# A nanobody against the Pediococcus pentosaceus head-tail connector protein

An arginine sits in a surface loop of the target, just ahead of two glycines, and the nanobody's CDR2 gathers around it. The target is the head-tail connector protein of Pediococcus pentosaceus, possibly one domain of it. All structures and binding effects here are computed; none is measured.

Target sequence: MTNYKLDDAKKEELVEMLRDSLRLPGDIDAKLLNMYVLSSVQYVLNSINDEQTFDAVVASDLFNFVVVDYATLLYSNRGGVNVPITDNIKSALLQLNSYGY

Starting nanobody: QVQLQESGGGLVQAGGSLRLSCAASGSGFDILAMGWYRQAPGKEREFVAGIDYDGSANYADSVKGRFTISRDNAKNTVYLQMNSLKPEDTAVYYCAVGVVETDDDGYIPLGQFDYWGQGTQVTVSS

Folding the sequences together gives this model.
């Protein structure tokens, strides 16, 4: 099983981007937003074929957008397991998989 | 690494009630989403109800007003109270959970994050 070290500053950045995307007040419980962000990061990184590219992927603006977009989708379908991705998210994942070629 | 224990299915007459339960066990995770899906013979598996960590619930239109989902976070258990059952509710009901790994030291484990039960039969006779 492969682990990836996600920098705390990056996680906080993604949480704030999600909060902004959902237009939530700043006093909403951060644990719930952390859970949606982490669920989305796990999904995105599991979709990347080459683990050697993870640092480049995680550093990219495209990664930030797709993580936040998928987390927003998960939040909109609260309680759903295996929520289908949109065409935009699918296209972004294909682009992320091109990193390091 | 996550184990699901389902219970509560069975045979019931139309208009009757059943309560399904599903307990999730394991370590090193938090459970974001818990829910129920069902599959009738010859049909695709369909969403029935789901509930997230803060208790926000969603329902398929076909069960709204008749089914109630709830969860007990201390026990990692989800419940489905099914009232006013109809023959068309006959299906195998599957518990499903979506987990996130606990991030105590900045590491995010990669691997399976959605888990499904083996299913429990609900049969509603006319």
């Amino acid at each position: 099983m492969t682990n990836y070290k996600l920098d705390d500053a990056k996680k906080e950045e993604l949480v704030e981007m999600l909060r902004d995307s959902l237009r939530l007040p700043g006093d909403i419980d951060a644990k719930l937003l952390n859970m949606y962000v982490l669920s989305s990061v796990q999904y995105v990184l599991n979709s990347i074929n080459d683990e050697q590219t993870f640092d480049a992927v995680v550093a990219s603006d495209l990664f930030n957008f797709v993580v936040v977009d998928y987390a927003t989708l998960l939040y909109s379908n609260r309680g759903g397991v295996n929520v289908p991705i949109t065409d935009n998210i699918k296209s972004a994942l294909l682009q992320l998989n091109s990193y390091g070629y | 690494q996550v184990q699901l224990q389902e219970s509560g299915g069975g045979l019931v007459q139309a208009g009757g009630s059943l309560r399904l339960s599903c307990a999730a066990s394991g370590s090193g995770f938090d459970i974001l989403a818990m829910g129920w899906y069902r599959q009738a013979p010859g049909k695709e598996r369909e969403f029935v109800a789901g509930i997230d960590y803060d208790g926000s619930a969603n329902y398929a239109d076909s069960v709204k007003g008749r089914f109630t989902i709830s969860r007990d976070n201390a026990k990692n258990t989800v419940y489905l109270q099914m009232n006013s059952l109809k023959p068309e509710d006959t299906a195998v009901y599957y518990c499903a959970v979506g987990v996130v790994e606990t991030d105590d030291d900045g590491y995010i484990p990669l691997g399976q994050f959605d888990y499904w039960g083996q299913g429990t039969q609900v049969t509603v006779s006319s």

Numbering is sequential along each chain, rather than by an antibody scheme. The arginine is target Arg78. Nearby, the binder's CDR1 meets a helix bearing target Met35 and Tyr36, while CDR3 reaches along that helix to the target's N-terminal strand. Each variant is made from, and compared with, the working design, meaning the best so far.

## CDR1 and CDR3 along the helix

Problem: If the binder carried L32K, would its predicted binding get stronger?

Solution: No, it would weaken instead. Binder Leu32 in CDR1 rests against target Met35 and Tyr36, and with lysine the complex cannot be modelled reliably. A charge probably suits this nonpolar patch poorly. Leucine stays.

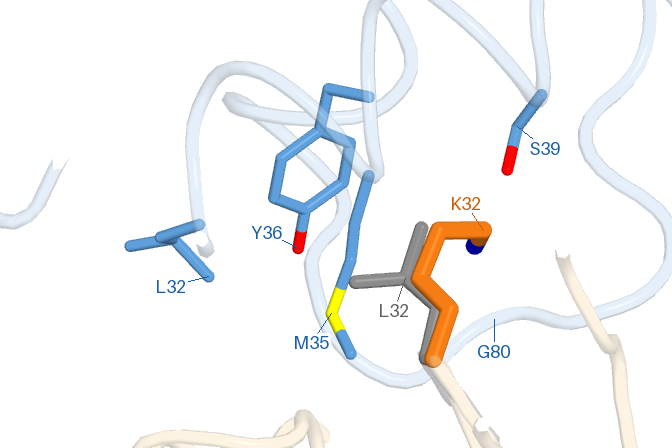
L32K near target Met35 and Tyr36, with the old side chain gray, the new one orange and target residues blue. Only one of the repeated predictions is pictured each time, with dashes for its possible hydrogen bonds; only those that persist from model to model count as bonds in the text.

Problem: Does E101I+F113Y help or harm predicted binding?

Solution: It helps. In CDR3, binder Glu101 only grazes target Leu38 and Gln42, and isoleucine finds no lasting contact. The aromatic ring at 113 trades target Tyr43 and Asn46 for Gln42. These contacts do not explain the gain, and neither substitution can be credited alone. Both enter the working design.

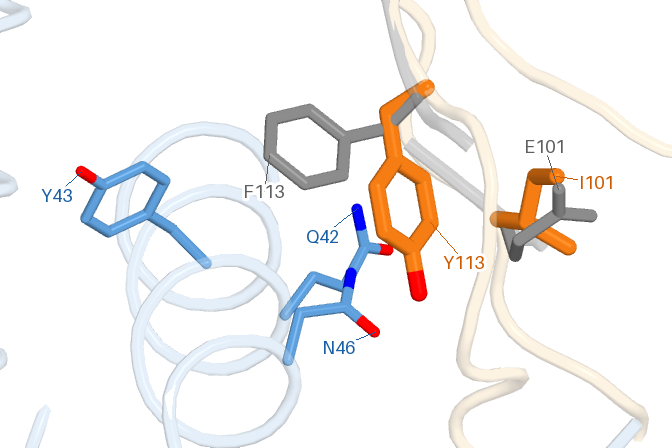
E101I+F113Y with target Gln42, Tyr43 and Asn46.

Problem: Would D30T+T102N disrupt modelled binding?

Solution: Yes, severely. Binder Asp30 in CDR1 brushes target Lys31 and Met35, while Thr102 in CDR3 leans on target Leu38. The variant has no dependable placement on the target. Losing either a negative charge near lysine or a methyl group near leucine could be responsible. Both substitutions are dropped.

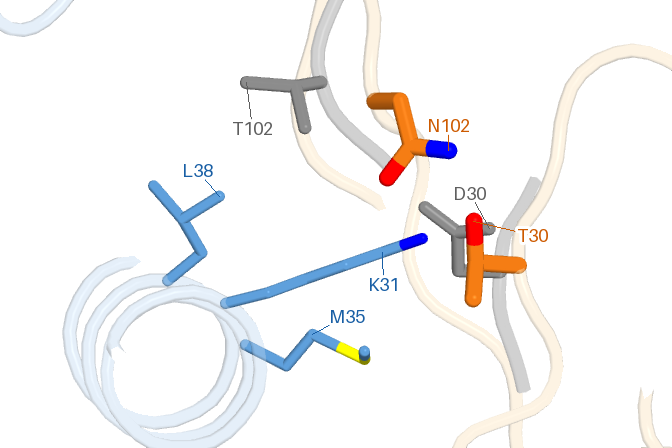
D30T+T102N with target Lys31, Met35 and Leu38.

## CDR3 between helix and strand

Problem: Would L110R strengthen predicted binding?

Solution: Yes, it would. Binder Leu110 touches target Thr2, Leu45, Asn46 and Phe54, with a backbone hydrogen bond to Thr2. Arginine gives up that arrangement to form a salt bridge with target Glu51 and hydrogen bonds to the backbone of Leu45, Asn46 and Ile48. Binder Val99 also gains a backbone bond to target Gln42. Exposed carbonyls at a helix end, with an acid nearby, plausibly make a good home for a positive charge. L110R is kept.

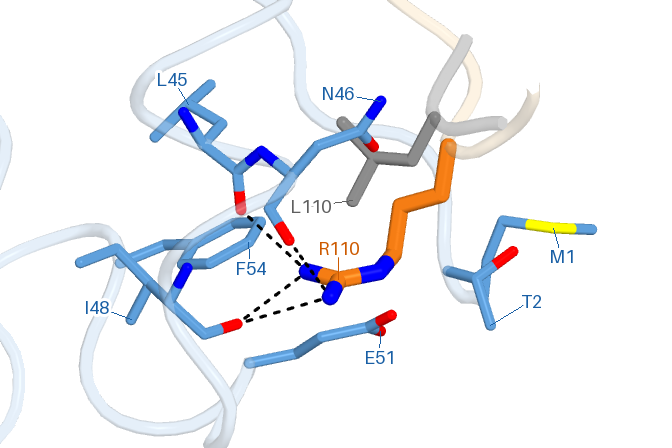
L110R with target Thr2, Leu45, Asn46, Ile48, Glu51 and Phe54.

Problem: Is V100H expected to help or harm binding?

Solution: It harms it greatly. Binder Val100 nestles among target Met35, Leu38 and Ser39. Histidine hydrogen-bonds to Ser39 but loses the two nonpolar neighbours. Despite some new contacts elsewhere, binder Asp52 and Ser56 lose their bonds to target Arg78, and Ile101 its backbone bond to Gln42. The larger, polar ring may unseat the binder. Valine stays.

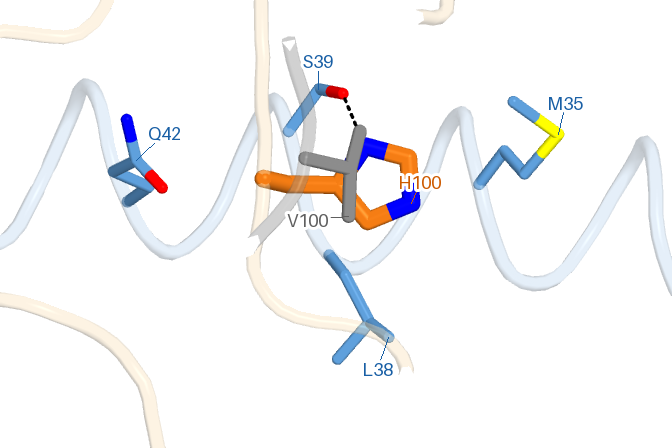
V100H with target Met35, Leu38, Ser39 and Gln42.

Problem: Would D105T disrupt predicted binding?

Solution: No, binding looks undisturbed. The backbone of binder Asp105 hydrogen-bonds to target Lys5, which threonine hardly reaches. Meanwhile binder Asp30 gains a salt bridge with target Lys31. The lost bond may be minor, or offset. The working design is unchanged.

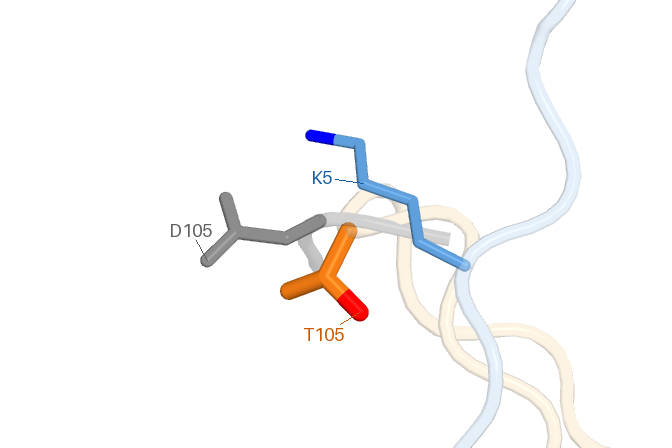
D105T beside target Lys5.

## CDR1, CDR2 and the region around Arg78

Problem: With L32V, would modelled binding get stronger?

Solution: No, it would weaken. Like leucine, valine touches target Met35 and Tyr36, but its shorter side chain may fill the space less well. Binder Asp54 also comes close to the like-charged target Asp29, and binder Asp105 loses its bond to target Lys5. Leucine is retained.

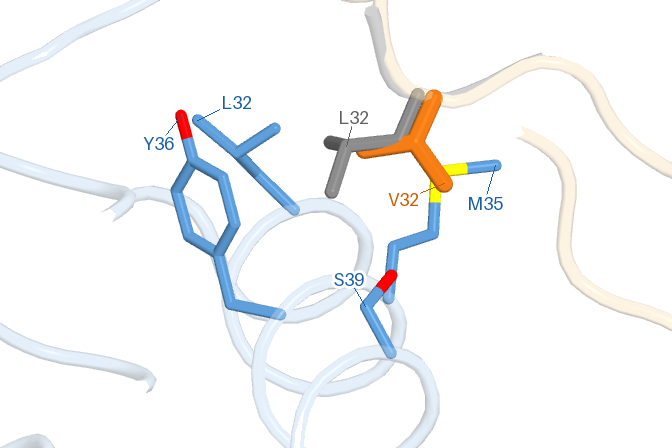
L32V with target Met35, Tyr36 and Ser39.

Problem: Does D52E help or harm in the prediction?

Solution: It does great harm. Binder Asp52 in CDR2 hydrogen-bonds to target Tyr36 and forms a salt bridge with Arg78. Glutamate keeps the Tyr36 bond and still touches Arg78, but loses the bridge and bonds to the backbone of target Gly79. One extra methylene seems to carry the charge past its partner. Aspartate stays.

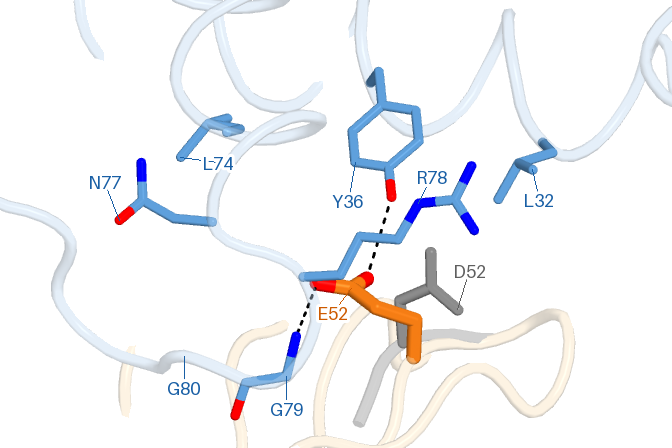
D52E with target Tyr36, Arg78 and Gly79.

Problem: Is S56L predicted to disrupt binding?

Solution: No, there is little change. Leucine still lies against target Arg78 but cannot make the hydrogen bond of binder Ser56. Binder Asp54 and Asn58 lose their bonds to that arginine too. These outer links appear more dispensable than the Asp52 bridge. The variant is set aside.

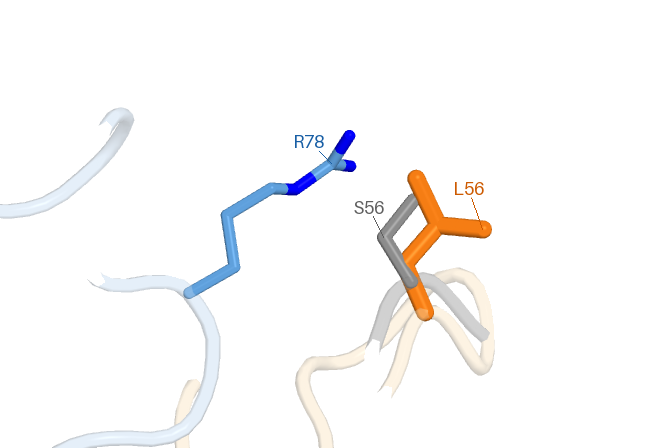
S56L beside target Arg78.

Problem: If the binder carried L32I, would predicted binding improve?

Solution: No, it would decline. Isoleucine matches leucine in size and contacts the same target residues, Met35 and Tyr36, so the contacts alone give no explanation. Branching nearer the backbone may spoil the fit. Leucine remains.

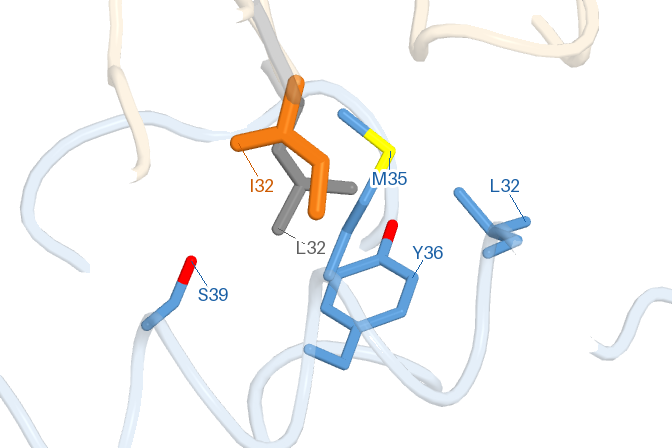
L32I with target Met35, Tyr36 and Ser39.

Problem: Does L32M help or harm modelled binding?

Solution: It harms it. Methionine keeps target Met35 and Tyr36 and adds Ser39, while binder Asp54 again approaches target Asp29. With lysine, valine and isoleucine also faring worse, this spot seems to favor leucine's particular shape. The substitution is dropped.

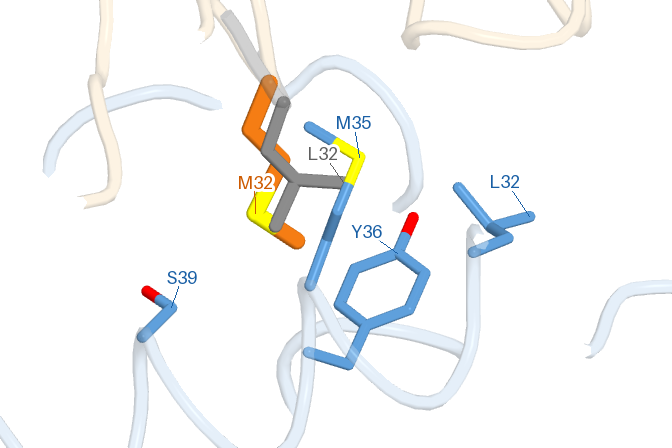
L32M with target Met35, Tyr36 and Ser39.

## CDR3 and the target's glycine-rich loop

Problem: Would G98R disrupt predicted binding?

Solution: No, it enhances binding. Binder Gly98, at the base of CDR3, scarcely meets target Val81. Arginine lies against that valine and hydrogen-bonds to target Tyr70. Binder Tyr37 also gains a bond to the backbone of target Asn82, and binder Asp114 contacts Val81. The long side chain probably fills space that glycine leaves empty. G98R joins the working design.

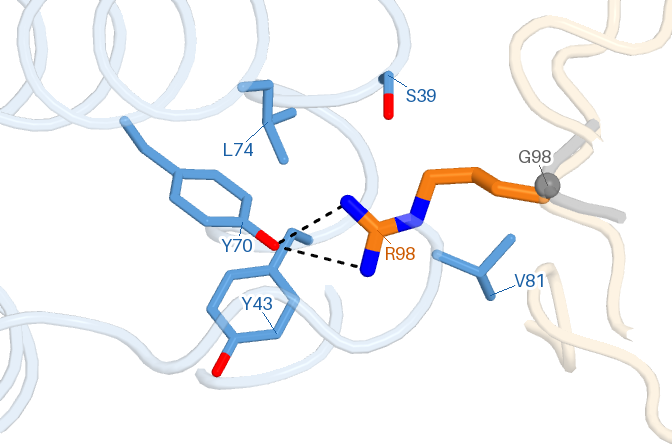
G98R with target Tyr70 and Val81.

Problem: Would the reversal Y113F strengthen computed binding?

Solution: No, it would stay about the same. Either ring rests against target Gln42, and binder Ile108 picks up target Leu45. The hydroxyl therefore seems unimportant at this stage. Tyrosine stays.

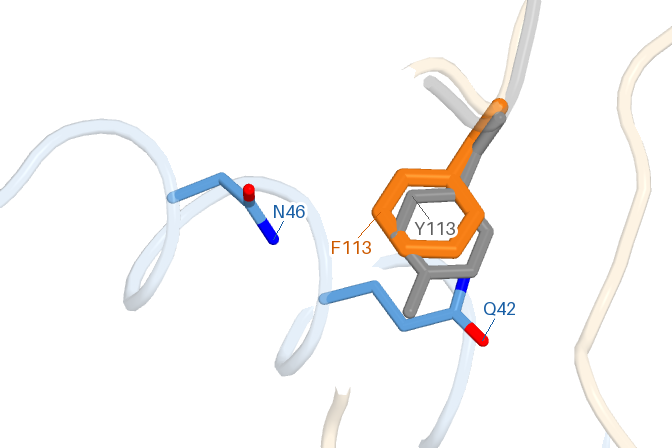
Y113F with target Gln42 and Asn46.

Problem: Does G111R help or harm predicted binding?

Solution: Neither, really. Binder position 111 bonds to target Asn46 through its backbone, with glycine or arginine alike. Binder Arg98 gains a hydrogen bond to target Ser39, but the new side chain finds no partner. Glycine is retained.

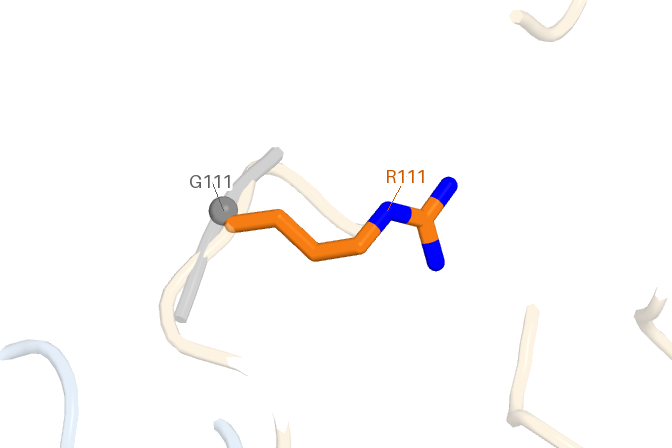
G111R, with no target residue near enough to be drawn.

Problem: Would A33L disrupt modelled binding?

Solution: No, it holds roughly steady. Binder Ala33 in CDR1 touches target Gly79, as does leucine. Binder Asp54, Ser56 and Asn58 lose their bonds to target Arg78, again suggesting that these are secondary. Alanine stays.

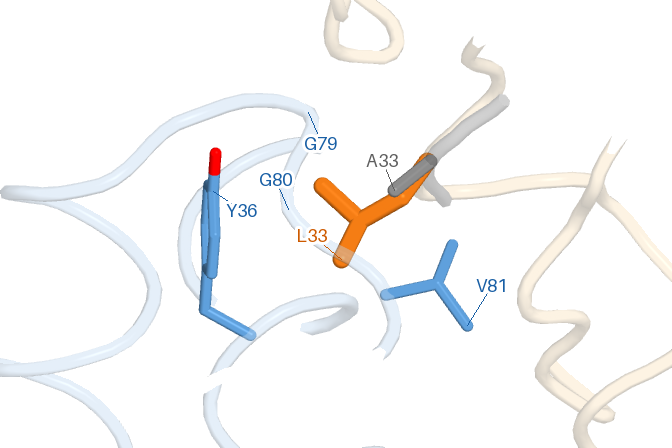
A33L with target Tyr36, Gly79, Gly80 and Val81.

## CDR3 at the strand and Gln42

Problem: If the binder carried Y107K, would predicted binding get stronger?

Solution: No, it would be much the same. Binder Tyr107 lies across target Asn3 and Lys5, and lysine keeps only Asn3. This stretch probably relies more on the backbone pairing of neighbouring binder Gly106 and Ile108. Tyrosine remains.

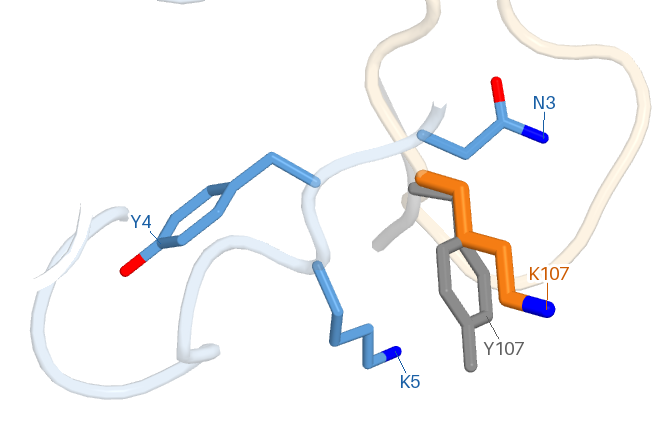
Y107K with target Asn3, Tyr4 and Lys5.

Problem: Is I101Q expected to help or harm binding?

Solution: Neither. Binder Ile101 hydrogen-bonds to target Gln42 through its backbone, and glutamine does likewise, so a nonpolar side chain seems unnecessary here. Isoleucine stays.

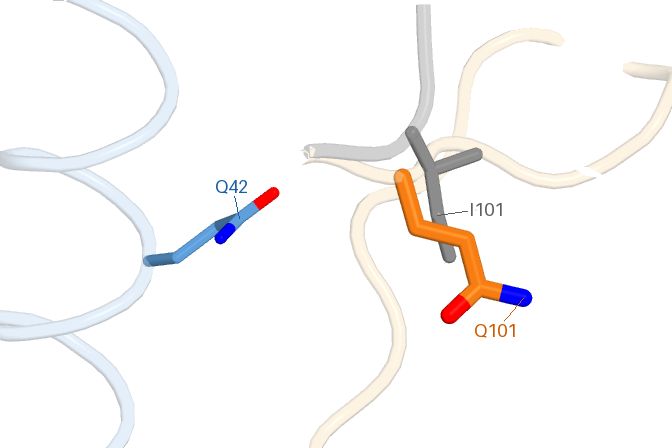
I101Q beside target Gln42.

## The assembled interface

The best design overall carries G98R+E101I+L110R+F113Y. Its predicted binding is far better than that of the starting nanobody, and its interface is modelled with confidence.

Final nanobody: QVQLQESGGGLVQAGGSLRLSCAASGSGFDILAMGWYRQAPGKEREFVAGIDYDGSANYADSVKGRFTISRDNAKNTVYLQMNSLKPEDTAVYYCAVRVVITDDDGYIPRGQYDYWGQGTQVTVSS

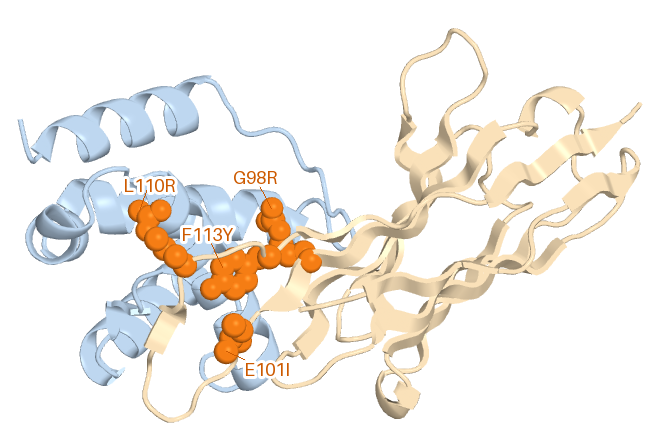
The final complex, with the target pale blue, the binder pale orange and side chains that differ from the start as orange spheres.

## What the target wants

The predictions favor arginine at two binder positions: 110, facing target Glu51 and the nearby backbone, and 98, reaching target Tyr70 and Val81. Arginine at 111, where it has no partner, adds nothing. They also favor close fits: leucine at binder 32 against target Met35 and Tyr36, compact valine at 100 on the same helix, and short aspartate at 52 between target Tyr36 and Arg78.

Binder Gly106 and Ile108 pair with the target's N-terminal backbone, and Tyr37 bonds to the backbone of target Val81 and Asn82, though no variant tests these positions. Binder positions 33, 56, 101, 105, 107, 111 and 113 each tolerate an alternative.

The predictions argue against lengthening the acid at 52, placing histidine at 100, combining D30T with T102N, or replacing binder Leu32, even with a close nonpolar relative.